# Shaping a nanobody against a stress-response A/B barrel protein

The target, a stress-response A/B barrel domain-containing protein from Pseudomonadota (possibly one domain of it): MGHHSNQTRPSGERIKHIVMWNVAGSNDSEKQAAAAIVKAKFESLRSVIPGLLHLEIGVDFSQVDYACDIVLYSEFDSKETLAAYATHPAHLRVRDDLEGMRIARHQVDYVPEEIIR

The starting nanobody: EVQLVESGGGLVKPGGSLRLSCAASGFTSSNYYMAWFRQAPGKEREFVSAIHNSTFRAYVDSVKGRFTISRDNAKNSLYLQMNSLRAEDTAVYYCAAIRVDPDLPVLFVYWGQGTLVTVSS

Predicted starting complex, target first:
Amino acid sequence: MGHHSNQTRPSGERIKHIVMWNVAGSNDSEKQAAAAIVKAKFESLRSVIPGLLHLEIGVDFSQVDYACDIVLYSEFDSKETLAAYATHPAHLRVRDDLEGMRIARHQVDYVPEEIIR
Amino acid sequence: EVQLVESGGGLVKPGGSLRLSCAASGFTSSNYYMAWFRQAPGKEREFVSAIHNSTFRAYVDSVKGRFTISRDNAKNSLYLQMNSLRAEDTAVYYCAAIRVDPDLPVLFVYWGQGTLVTVSS
Repeated sequence: MGHHSNQTRPSGERIKHIVMWNVAGSNDSEKQAAAAIVKAKFESLRSVIPGLLHLEIGVDFSQVDYACDIVLYSEFDSKETLAAYATHPAHLRVRDDLEGMRIARHQVDYVPEEIIR
Repeated sequence: EVQLVESGGGLVKPGGSLRLSCAASGFTSSNYYMAWFRQAPGKEREFVSAIHNSTFRAYVDSVKGRFTISRDNAKNSLYLQMNSLRAEDTAVYYCAAIRVDPDLPVLFVYWGQGTLVTVSS
């Protein structure tokens, strides 16, 4: 049997791009408004960014001391499309519009395991 | 003192239109995000639309193409034109003014008292 199946990066090598922030605001109502604006601006990218397979903004409900306020949970079809996203004009405009609303940043980019679900 | 007063709510049939207004006083709105939120009975308040400058506009997906946010800086007023209204648009609509201070990580949000929109046969 040939080893065609041993390609290390087939066209389906997906990338998870996970970013967490706190949002500006001194109380729950203010943080809700900031989170809603961040959510709407990022989710407007769903149909605009080449190679973006999934994008959502999640809002934390746990409220433990070490929780972030929001998460960007996204998936790209390749490392190349993730890299292009970083400089895509629509993404840059979202970043400019949201200046001051996202305080801390934590990020993980990874290749998920291929698991049958 | 910052005050926001919404108006223009009412009863409308599905497919109809309403224009909401928010009169702002006590501040100059050029450095604020101005926004509409809504709260349906038994639901949490949700974002509808925001405007900040001549180019920043955001809408929740469910209202894109139907609702248009606008601002008149001379009148210090915010508007929401709502077309093609649906039953799920029934809610109290709130105007919000949001000030961001990048030097102090403080976000100030001022809320109006709301105006009721009912979409029903």

The site comprised a target helix running from about S29 to S44, the loop before it, and a neighbouring stretch from D96 to I103. Binder residues Y33, F47, F56 and I98 gathered around the target's I37, while CDR3 reached the adjoining loops. Numbering is sequential along each chain and follows no antibody scheme.

All structures and binding effects here came from computation, not measurement. Each candidate was built on the best design so far and compared with it.

## The helix face and its flanking loops

The first candidate carried Y33E+L107Y. In CDR1, Y33 had lain against target I37 and M101 and hydrogen-bonded to the backbone of D97. In CDR3, L107 had touched target A24, G25 and E30. The pair was predicted to bind far worse and was dropped. No reliable bound arrangement emerged, so contacts could not explain the result. A charge beside nonpolar residues or a bulkier ring against the loop could each have been responsible.

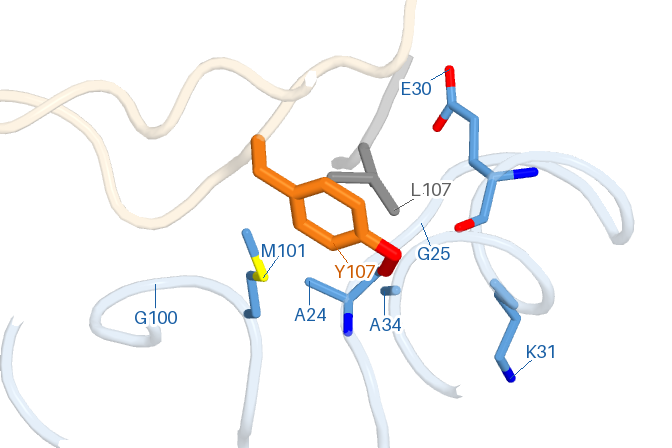
L107Y near target A24, G25, E30 and M101, with the old side chain gray, the new one orange and target residues blue. The close-ups each come from a single predicted structure, whose polar contacts are dashed; some don't hold up in repeat predictions, and the text doesn't count them.

A58V altered a CDR2 alanine that had only grazed target A40 and K41. This candidate ranked far higher and became the best design so far. Valine settled against target A36 and A40, and the binder's A50 gained contact with target I37. Alanines leave room on a helix surface, and the branched nonpolar side chain probably filled some of it.

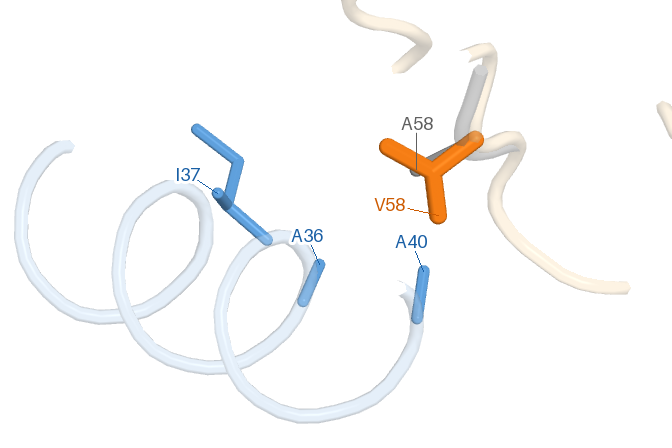
A58V beside target A36, I37 and A40, with the old binder laid onto the new pose.

Also in CDR2, H52L replaced a histidine that hydrogen-bonded to target K41 and leaned on D97. The predicted effect was strongly negative, so histidine stayed. Leucine still touched target D97 but could not form the hydrogen bond, and binder Y33, F37 and F56 lost contact with target K41, S29 and I37, respectively. A purely nonpolar group seemed ill suited to a spot beside two charged residues.

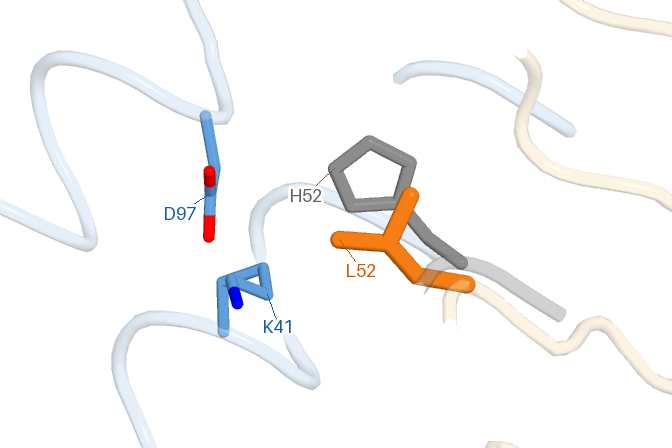
H52L with target K41 and D97.

Y33I exchanged the tyrosine that now touched target I37, K41 and M101 and bonded to the D97 backbone. It was expected to reduce affinity sharply and was discarded. Isoleucine reached only target I37, and the binder's V58 parted from target A36. The shorter side chain apparently could not span both segments of the site as a ring did.

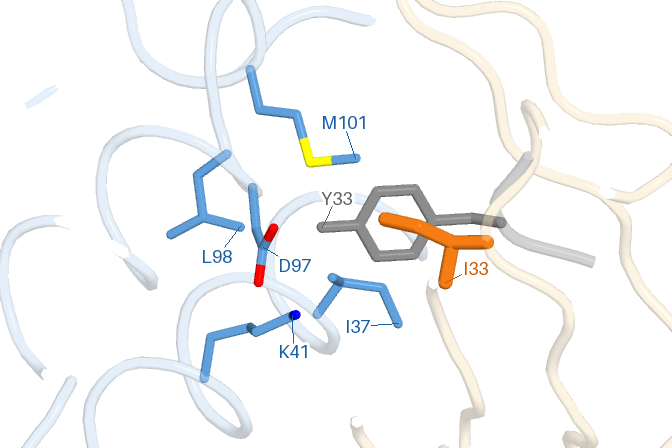
Y33I among target I37, K41, D97 and M101.

In CDR3, V100I added one carbon to a valine resting on target G100 and M101. The candidate ranked far lower, and valine was retained. Isoleucine kept both contacts, but binder L107 lost target G25 and E30, and binder F56 lost target I37. The extra bulk may have nudged the binder away from other parts of the site.

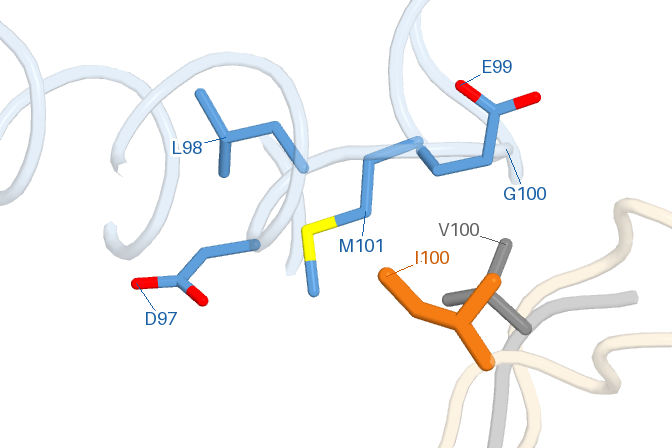
V100I beside the target stretch from D97 to M101.

## The aromatic contacts and the CDR3 loop

Y33F+P105G removed the hydroxyl from the tyrosine that bridged target I37, K41, D97 and M101, along with a CDR3 proline that touched target I103. This combination was predicted to bind worse and was set aside. Phenylalanine touched the same target residues without the hydrogen bond, glycine merely brushed target A24, and binder V58 lost target A36. This candidate alone could not separate the cost of a missing bond from that of a looser loop.

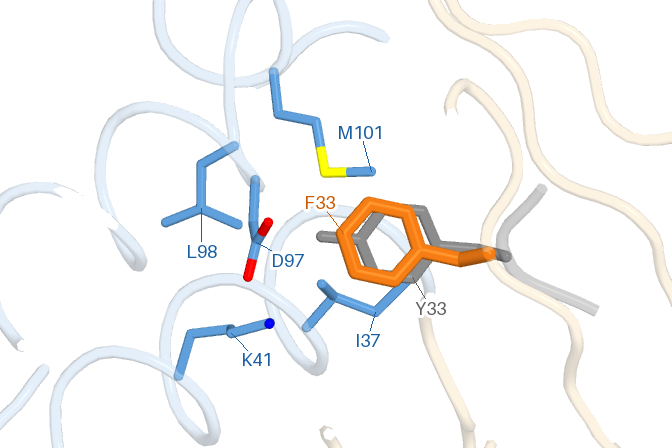
Y33F, from Y33F+P105G, with target I37, K41, D97 and M101.

Y33F was then made alone, on the same tyrosine with its bond to the target's D97 backbone. It ranked about level, and tyrosine remained. The new ring still lay against target I37, K41 and M101, suggesting that aromatic packing mattered more than the hydrogen bond. The comparison also pointed to P105G as the likely liability in the preceding pair.

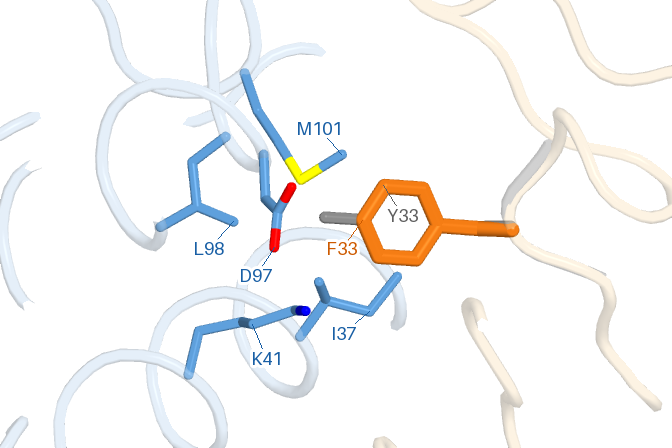
Y33F alone, with target I37, K41, D97 and M101.

V106S put a small polar residue in place of a CDR3 valine that scarcely reached target G100. The predicted effect was positive, and the substitution was carried forward with A58V. Serine made only a glancing contact with target A24, so the contacts did not explain the gain. A hydroxyl may simply have suited a position with little target surface to cover.

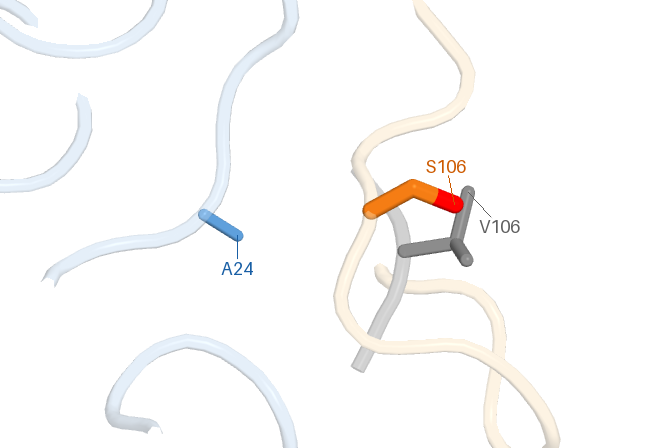
V106S near target A24.

F56Q replaced a CDR2 ring that lay along target I37, A40 and K41. The candidate was predicted to bind much worse and was not kept. Glutamine touched and hydrogen-bonded to target K41 but gave up I37 and A40, and binder Y33 lost its own contact with that lysine. A new polar bond probably could not repay the loss of a broad nonpolar surface.

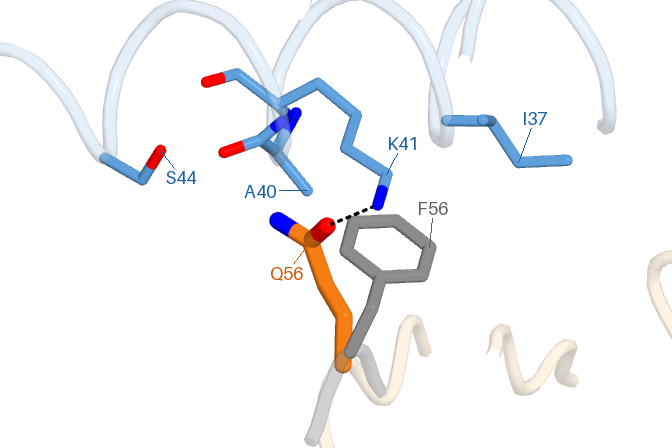
F56Q along target I37, A40, K41 and S44.

Y33W+P105G enlarged the ring that met target I37, K41, D97 and M101, and again removed the proline next to target I103. It ranked far lower, and the pair was rejected. Tryptophan preserved the tyrosine's packing and backbone bond, whereas glycine only skimmed target A24, G100 and I103. Binder F56 traded target I37 for S44, and binder E44 moved away from the like-charged target D28. Losing proline's rigidity and packing was a plausible cause, though neither substitution was isolated.

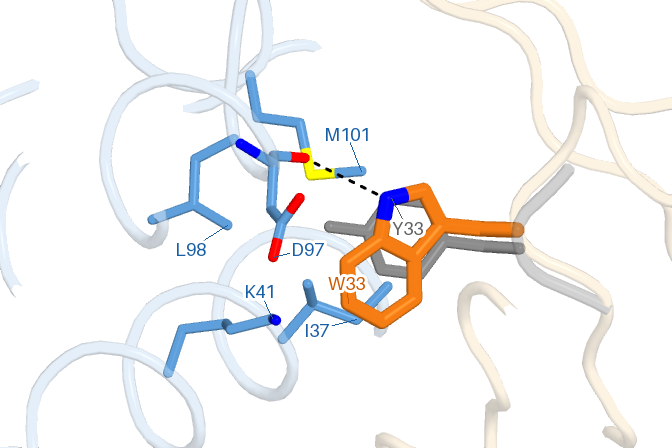
Y33W, from Y33W+P105G, with target I37, K41, D97 and M101.

Y33W+T55D changed that same bridging tyrosine together with a CDR2 threonine that had no lasting target contact. This pair was expected to enhance affinity, and both substitutions joined the best design so far. Tryptophan again covered target I37, K41 and M101 and bonded to the D97 backbone, while the new aspartate found no stable partner. Binder N31 gained a hydrogen bond to the backbone of target D96, binder V58 reached target I37, and binder F56 shifted from target I37 to S44. The larger ring may have improved the fit, but an indirect effect of T55D could not be excluded.

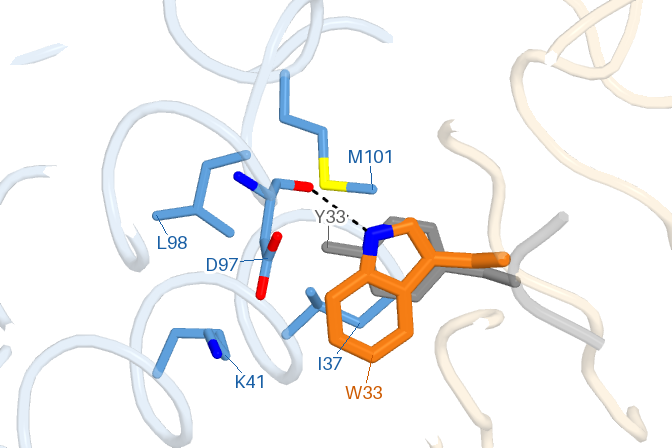
Y33W, from Y33W+T55D, with target I37, K41, D97 and M101.

## CDR3 and the acidic edges

V109K placed a positive charge where a CDR3 valine had rested against target E30. Predicted binding hardly changed, and valine stayed. Lysine formed no persistent contact, although the binder's neighbouring F108 picked up target E30 and A33. Nearby opposite charges need not pair, and the flexible lysine may have been equally well accommodated in water.

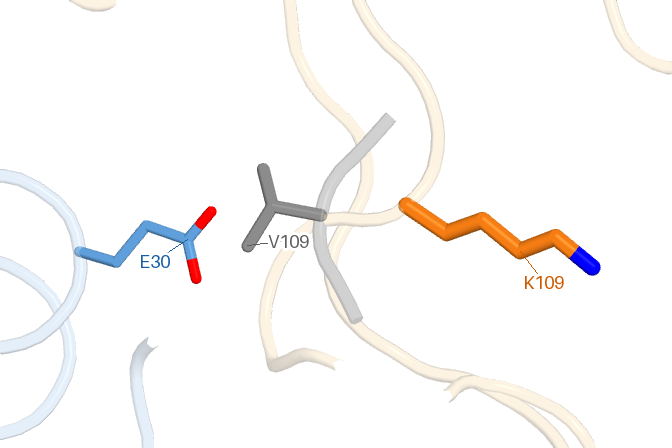
V109K near target E30.

V109N swapped the same valine beside target E30 for a short, neutral amide. It ranked about the same and was not adopted. Asparagine did not hold on to the target, and binder W111 lost target E30. However, binder S106 hydrogen-bonded to target S26, while binder L107 touched target A34 and bonded through its backbone to target E30. These gains and losses probably cancelled.

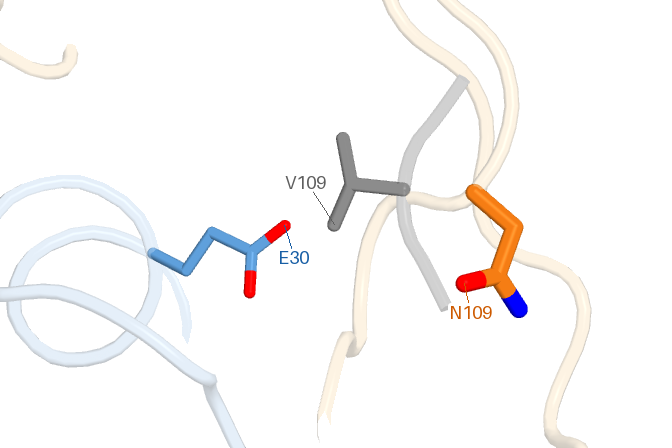
V109N near target E30.

R99D reversed the charge of a CDR3 arginine that had no regular partner on the target. The predicted effect was roughly neutral, leaving arginine in place. Aspartate was just as unengaged, which suggested that charge here mattered little despite the target's nearby E99.

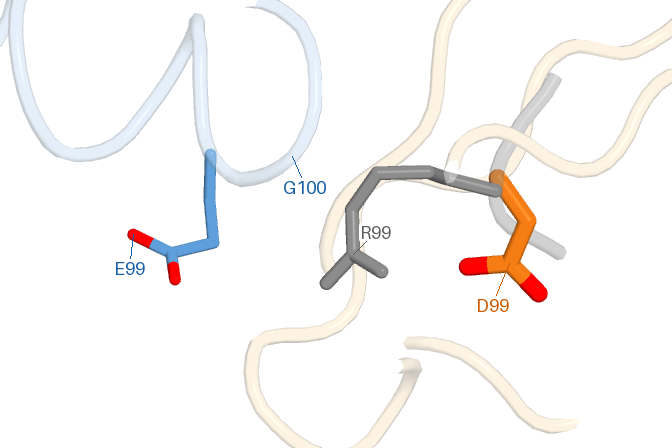
R99D with target E99 and G100.

R99A trimmed that unpaired arginine to a methyl group. Affinity was expected to stay much the same, and the substitution was passed over. Alanine also made no sustained contact, supporting the view that this side chain lay outside the working interface.

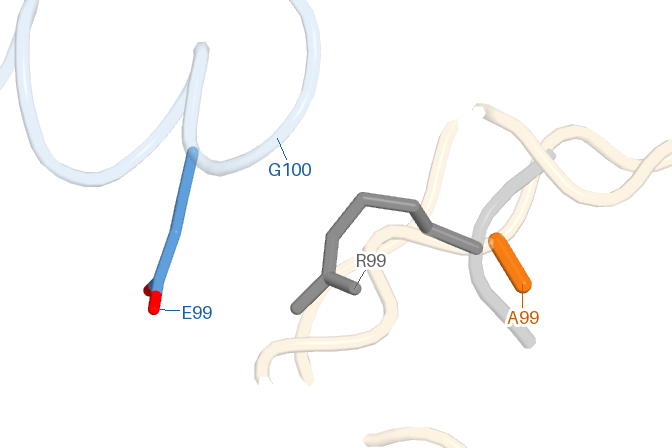
R99A with target E99 and G100.

## CDR1 and the rim of the site

N31D+V109Q changed the CDR1 asparagine bonded to the target's D96 backbone and the valine touching target E30. The candidate ranked roughly equal and was not carried forward. Neither new residue kept a stable contact, but binder F108 again met target E30 and A33. Charged aspartate cannot donate a hydrogen bond as asparagine does, so that bond was presumably either minor or offset elsewhere.

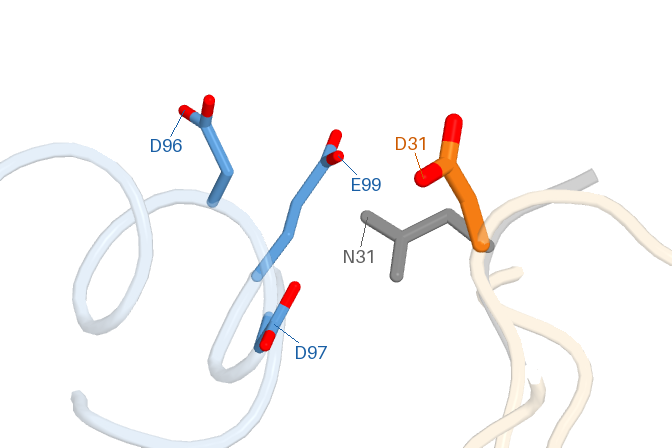
N31D near target D96, D97 and E99.

N31H+F56Y replaced the same asparagine at target D96 and added a hydroxyl to the ring now lying on target A40, K41 and S44. The pair was predicted to bind far worse and was dropped. Histidine only brushed target D96 and E99. Tyrosine kept target K41 and hydrogen-bonded to S44 but left A40, and the binder's framework residues R45 and F47 lost target S29 and Q32, respectively. Accommodating the hydroxyl may have tilted the binder along the helix, though histidine could have shared the blame.

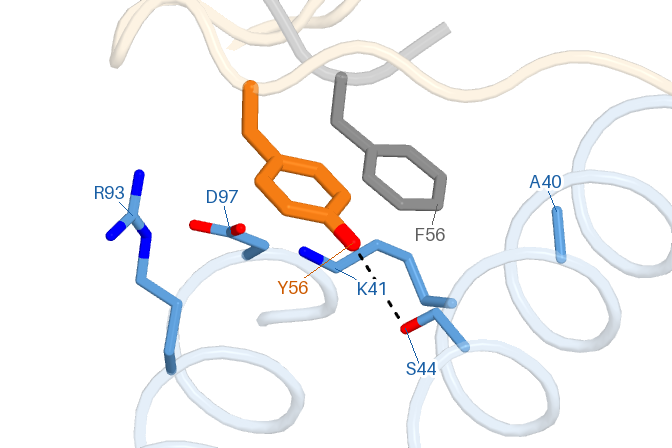
F56Y among target A40, K41, S44, R93 and D97.

## The whole interface

The best design overall combined Y33W+T55D+A58V+V106S and was predicted to bind far better than the starting nanobody.

Its sequence: EVQLVESGGGLVKPGGSLRLSCAASGFTSSNYWMAWFRQAPGKEREFVSAIHNSDFRVYVDSVKGRFTISRDNAKNSLYLQMNSLRAEDTAVYYCAAIRVDPDLPSLFVYWGQGTLVTVSS

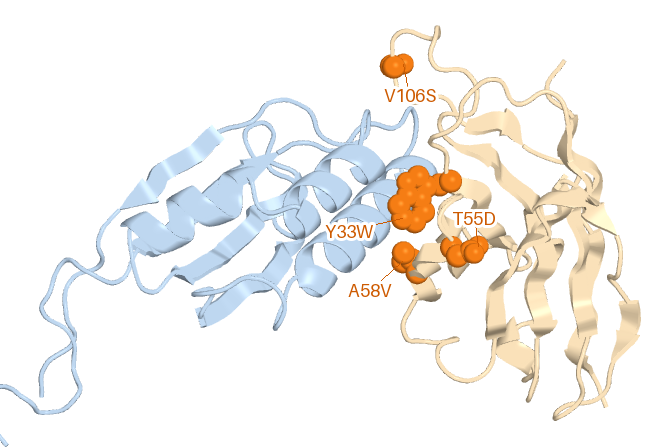
The final complex, with the target pale blue, the binder pale orange and the side chains changed by Y33W, T55D, A58V and V106S as orange spheres.

The predictions favored close nonpolar coverage of the target helix at A33, A36, I37 and A40, supplied by binder F37, F47, A50, F56 and V58. Valine at 58 gave the largest gain traceable to one substitution. Binder position 33 needed an aromatic ring to link target I37 and K41 with M101. Tyrosine and phenylalanine served about equally, and tryptophan was favored in company with T55D.

Elsewhere in the binder, the predictions preferred histidine to leucine at 52, beside the target's charged K41 and D97, and serine to valine at 106. They also supported keeping V100 and, probably, P105. Position 99 tolerated charge reversal or trimming, and position 109 accepted polar side chains, neither with any gain.

The binder changes to avoid, by these predictions, were removing the ring at 33 or 56, adding bulk at 100, and putting glycine at 105. Both candidates that gained a hydrogen bond at 56 lost packing and ranked far lower, so preserving a snug fit along the helix appeared more valuable than adding polar contacts.